User: The target is adenosylmethionine decarboxylase.

Target sequence: MQGLHLIADLYQCECNPKFLLDRDVLESKCVQFCQDAGLTPLGAYFYQFTHDTGEQAGVTGTVVLAESHVAIHTWPETGAVTLDIYVCNFSRDNSDRARAVYDKLVAMLKPGQIQAQDIMRGELPLAAAA

Starting antibody Fv, numbered sequentially along each chain: VH: EVQLVQSGAEVKKPGASVKVSCKASGYTFTDHLMHWVRQAPGQGLEWIGYIYIKVGHTTYRRKFQGRVTMTADTSTSTVYMELSSLRSEDTAVYYCARLTDNDFKEYLLYWGQGTLVTVSS VL: DVQVTQSPSSLSASVGDRVTITCRSSQSSRTVNGYDRLSWYLHKPGKAPQLLIYEASNRASGVPDRFSGSGSGTDFTLTISSLQPEDFATYYCQQYKNSPFTFGQGTKVEIK

Reply: All structures and outcomes here come from comparing computed models of the complex, not from measurements.

User: What happens in the first round, with heavy-chain D103->M plus light-chain N33->W and R37->D?

Reply: The modelled interface deteriorates sharply. In the parent, the best design so far, heavy-chain D103 in CDR-H3 forms salt bridges with target K18 and K29, while light-chain N33 and R37 in CDR-L1 rest against target A107 and K110, respectively. The variant cannot be placed reliably. Lost charge pairing or tryptophan's bulk could be responsible, but neither is tested alone.

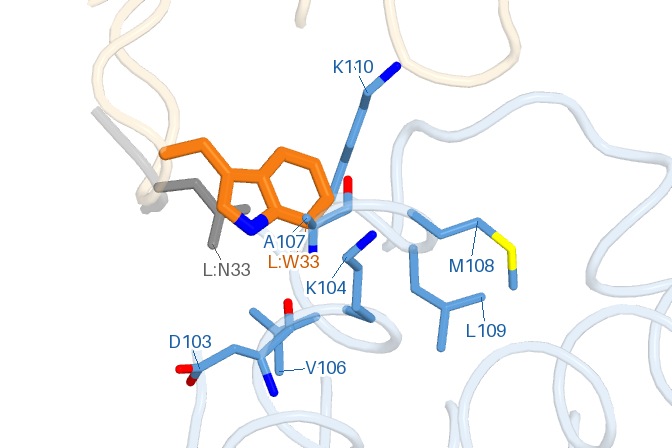
Light-chain N33->W overlaid on the parent's pose near target V106, A107 and K110, with the old side chain gray, the new one orange and target residues blue. These views use one predicted model apiece and draw its polar contacts as dashes; the discussion ignores those that don't recur across predictions.

User: What about heavy-chain E106->R with light-chain F101->K?

Reply: This pair is expected to hurt badly. Heavy-chain E106 in CDR-H3 pairs with target K110 and hydrogen-bonds to the target N16 backbone, while light-chain F101 in CDR-L3 only grazes target E14. No dependable pose emerges for the variant. Arginine could repel target K110, though the added lysine may also contribute.

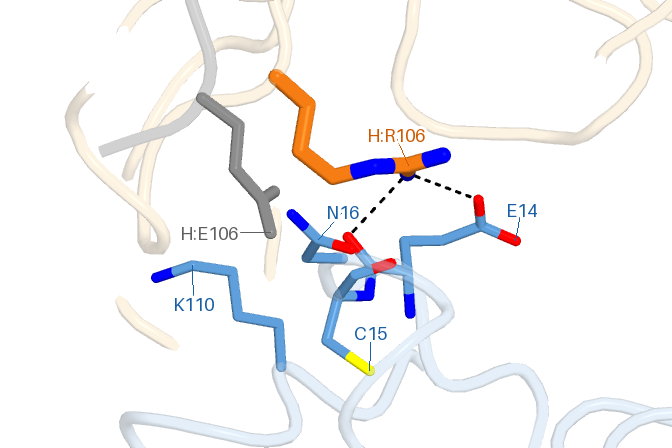
Heavy-chain E106->R beside target E14, C15, N16 and K110.

User: And heavy-chain D31->H with light-chain K97->S?

Reply: The modelled interaction gets stronger, and this becomes the parent. Heavy-chain position 31 in CDR-H1 goes from brushing target K18 to making a backbone hydrogen bond with it. Light-chain position 97 in CDR-L3 stays marginal to target E14. Elsewhere, light-chain V32 gains a backbone hydrogen bond with target P111, and light-chain R37 settles against target E14. The loops may sit better, though neither mutation can take sole credit.

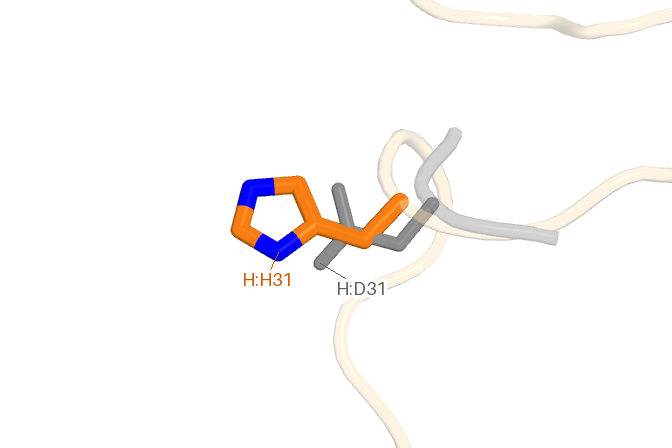
Heavy-chain D31->H, with no target residue near enough to draw.

User: How does heavy-chain E106->M fare alone?

Reply: It weakens the modelled interaction. Methionine lies against target C15, N16 and K110 but gives up glutamate's salt bridge to K110 and hydrogen bond to the N16 backbone. Extra packing by heavy-chain F104 against target F33 and K104 apparently cannot replace those polar contacts.

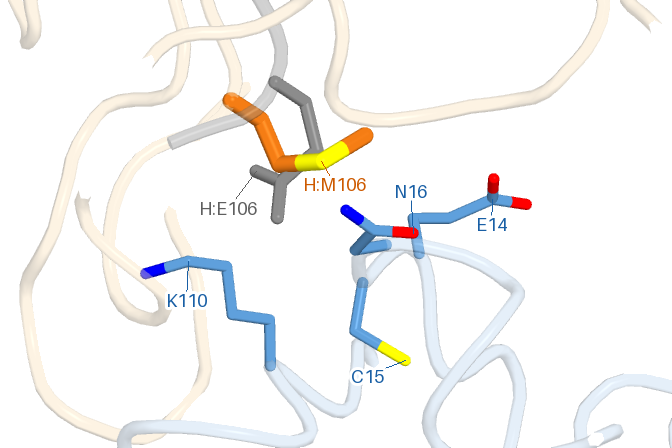
Heavy-chain E106->M among target E14, C15, N16 and K110.

User: Next comes heavy-chain D103->E with light-chain N33->F and S97->K. What follows?

Reply: The modelled interaction gets much weaker. In the parent, heavy-chain D103 pairs with target K18 and touches F19, light-chain N33 skims the target around A107, and light-chain S97 hardly reaches target E14. The longer acid or the aromatic ring may fit poorly, but the variant's placement is too uncertain to tell.

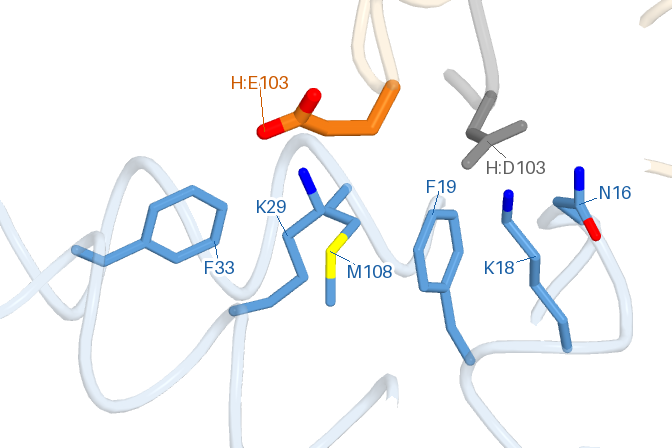
Heavy-chain D103->E near target K18, F19 and K29.

User: What do heavy-chain Y52->R and D103->R do alongside light-chain R30->Y?

Reply: They are expected to hurt severely. Heavy-chain Y52 in CDR-H2 normally leans on target K18 and hydrogen-bonds to D22, whereas light-chain R30 has no lasting target contact. The variant lacks a trustworthy pose. Both new arginines replace partners of target K18, so charge repulsion is a plausible cause.

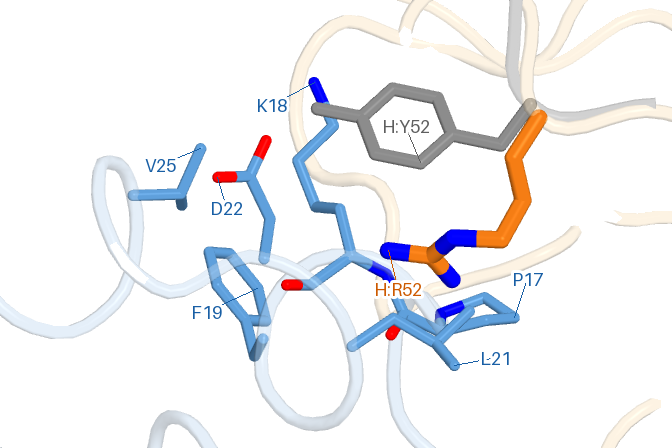
Heavy-chain Y52->R overlaid on the parent's pose near target P17, K18, L21 and D22.

User: What is the effect of heavy-chain V55->D?

Reply: The modelled interface deteriorates. This CDR-H2 valine rests on target Q56, and aspartate keeps that contact while adding a hydrogen bond. Heavy-chain L99 gains contact with target N16, and light-chain V32 loses target G112. These shifts do not clearly explain the result, though an acid may be unwelcome near target D22.

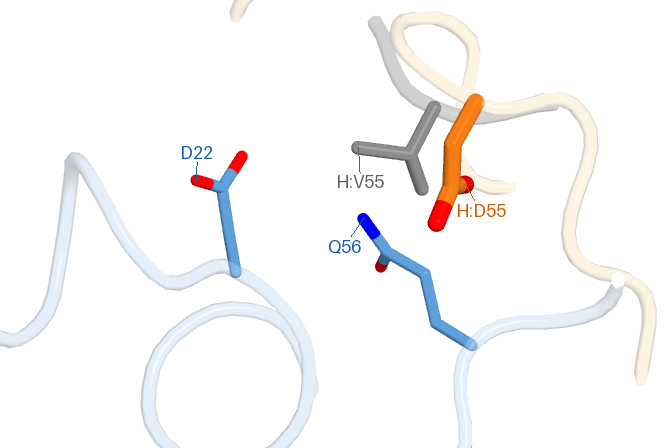
Heavy-chain V55->D with target D22 and Q56.

User: And a round with heavy-chain H31->S and light-chain S97->K?

Reply: Together they make the modelled interaction weaker. Serine keeps the backbone hydrogen bond to target K18, and lysine, like the serine it replaces, only grazes target E14. However, light-chain R37 no longer rests against E14. The backbone bond alone therefore seems insufficient to explain the parent's advantage.

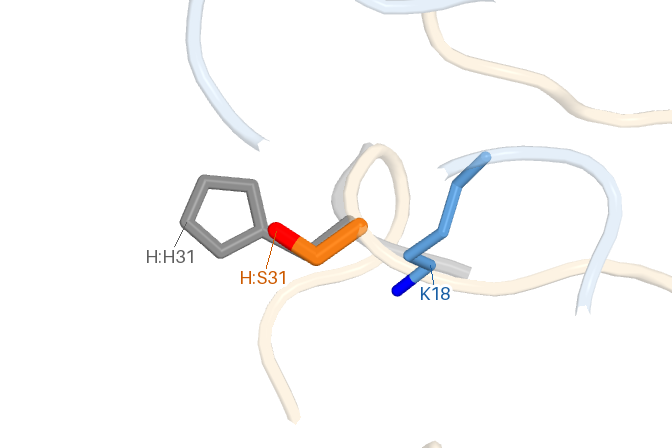
Heavy-chain H31->S next to target K18.

User: How about light-chain N33->M by itself?

Reply: That mutation is expected to hurt. Asparagine lightly touches target V106, A107, K110 and P111. Methionine settles against V106, but neighboring light-chain V32 loses its backbone hydrogen bond with target P111. The longer, nonpolar side chain may nudge CDR-L1 out of position.

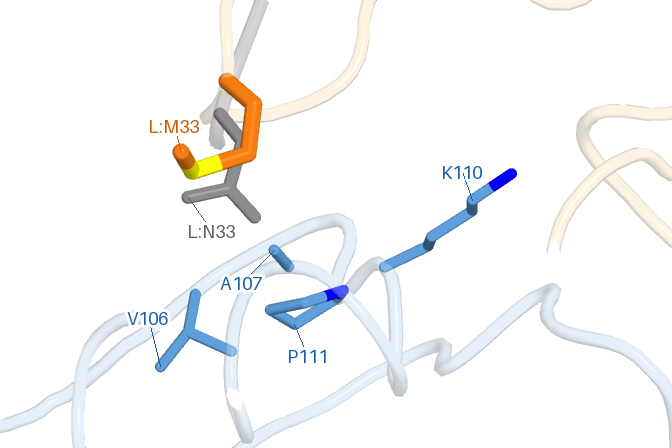
Light-chain N33->M facing target V106, A107, K110 and P111.

User: What comes of heavy-chain Y50->H with light-chain N98->S?

Reply: A weaker modelled interaction. Either ring at heavy-chain position 50 in CDR-H2 sits against target P17, but light-chain position 98 in CDR-L3 loses its backbone hydrogen bond to target E14. Light-chain V32 also loses its hold on target P111, and light-chain R37 its packing against E14. Although the losses fall on the light chain, either mutation could cause them.

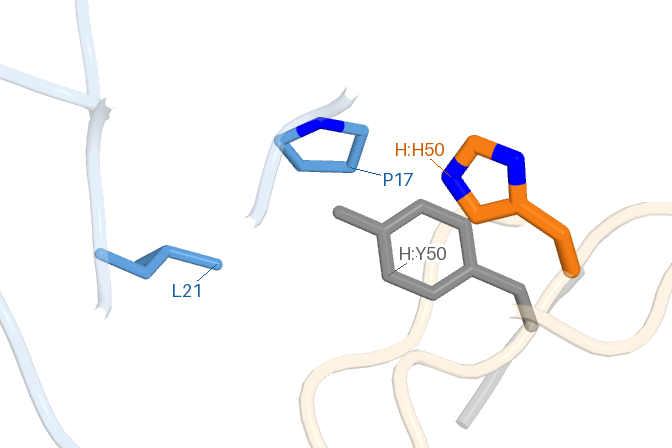
Heavy-chain Y50->H beside target P17 and L21.

User: What about light-chain T31->D, Y96->F and S97->K?

Reply: The modelled interface improves, and all three pass into the new parent. Light-chain D31 in CDR-L1 makes a salt bridge with target K110, which threonine merely lay against, and light-chain K97 now pairs with target E14. Light-chain F96 loses tyrosine's packing and its hydrogen bond to the target C15 backbone. Meanwhile, light-chain N33 gains a hydrogen bond to the target A107 backbone, and heavy-chain E106 loses its bridge to K110.

The new charge pairs plausibly outweigh the losses. Since light-chain K97 scarcely reaches E14 in earlier designs, its value seems to depend on its neighbors.

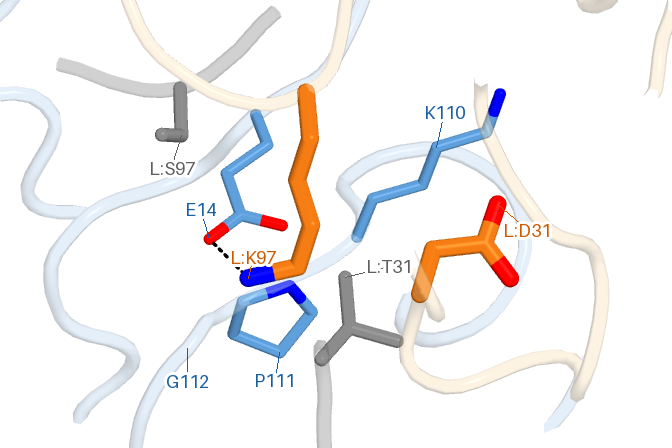
Light-chain T31->D and S97->K with target E14, K110, P111 and G112.

User: How does heavy-chain H57->M compare?

Reply: The modelled interaction gets weaker. Both side chains at this CDR-H2 position lie against target L21, so the contacts leave the difference unexplained.

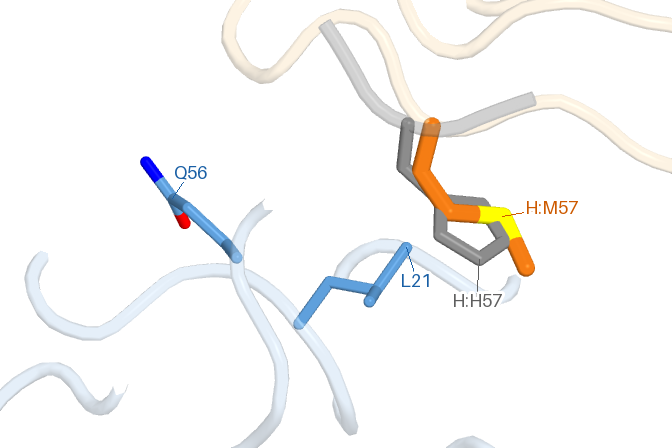
Heavy-chain H57->M near target L21 and Q56.

User: And light-chain P100->Q?

Reply: It is expected to help and is carried forward. Neither residue at this CDR-L3 position contacts the target consistently. Yet heavy-chain E106 regains its salt bridge with target K110, and light-chain R37 forms one with target E14. In exchange, E106 lets go of target N16, and light-chain N98 loses a hydrogen bond to E14. Removing proline's backbone constraint may let the surrounding loops rearrange.

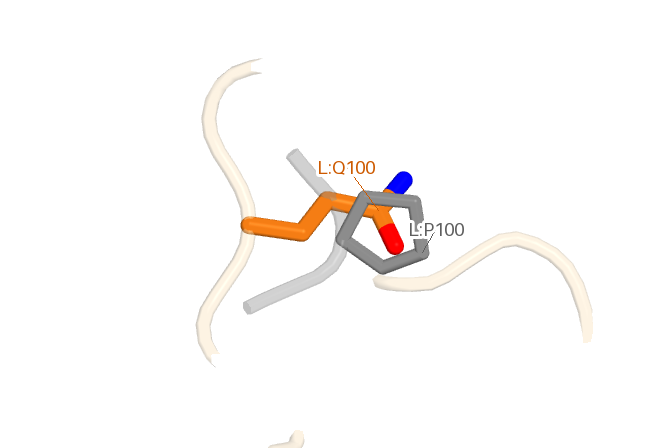
Light-chain P100->Q, with no target residue close enough to show.

User: What happens with heavy-chain V55->I, H57->Q and N102->D?

Reply: The modelled interface is essentially unchanged, so the parent stays. Isoleucine keeps the contact with target Q56 and also reaches L21, glutamine takes histidine's place against L21, and heavy-chain position 102 in CDR-H3 still has no steady partner. The mutations may each be neutral or may offset one another.

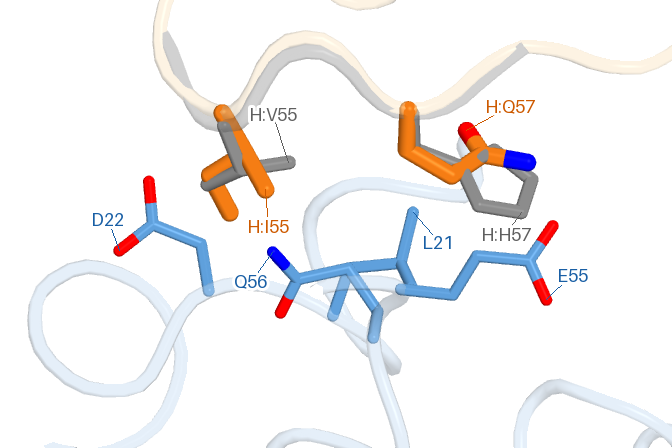
Heavy-chain V55->I and H57->Q near target L21, D22, E55 and Q56.

User: Which design comes out best overall?

Reply: The one carrying heavy-chain D31->H and light-chain T31->D, Y96->F and P100->Q, with light-chain position 97 back at its original lysine. Its modelled interaction is far stronger than the starting design's, and its interface is predicted with confidence.

Final sequence: VH: EVQLVQSGAEVKKPGASVKVSCKASGYTFTHHLMHWVRQAPGQGLEWIGYIYIKVGHTTYRRKFQGRVTMTADTSTSTVYMELSSLRSEDTAVYYCARLTDNDFKEYLLYWGQGTLVTVSS VL: DVQVTQSPSSLSASVGDRVTITCRSSQSSRDVNGYDRLSWYLHKPGKAPQLLIYEASNRASGVPDRFSGSGSGTDFTLTISSLQPEDFATYYCQQFKNSQFTFGQGTKVEIK

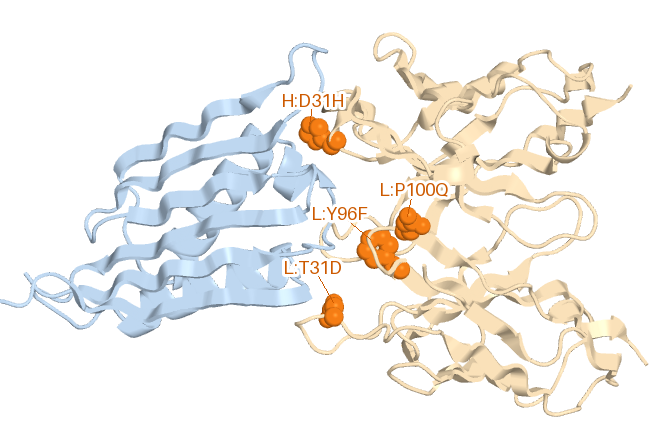
The final complex, with the target pale blue, the binder pale orange and side chains that differ from the start as orange spheres.

User: What does this target want from a binder?

Reply: The predictions favor complementary charges: acids at heavy-chain 103 for target K18 and at heavy-chain 106 and light-chain 31 for target K110, with basic heavy-chain K54 facing target D22 and D24 and light-chain R37 facing target E14.

For packing, the best model keeps heavy-chain L33 and Y50 on target P17, heavy-chain Y52 on target K18 and D22, and aromatic heavy-chain F104 against target F19, K29 and M108, though none is varied alone. Single mutations favor valine over aspartate at heavy-chain 55, histidine over methionine at heavy-chain 57, a small polar asparagine at light-chain 33, and glutamine over proline at light-chain 100, outside direct contact.

The predictions argue against removing the acid at heavy-chain 106 or placing large nonpolar residues at light-chain 33. Replacing heavy-chain D103 also looks risky, although that evidence comes only from combined mutations.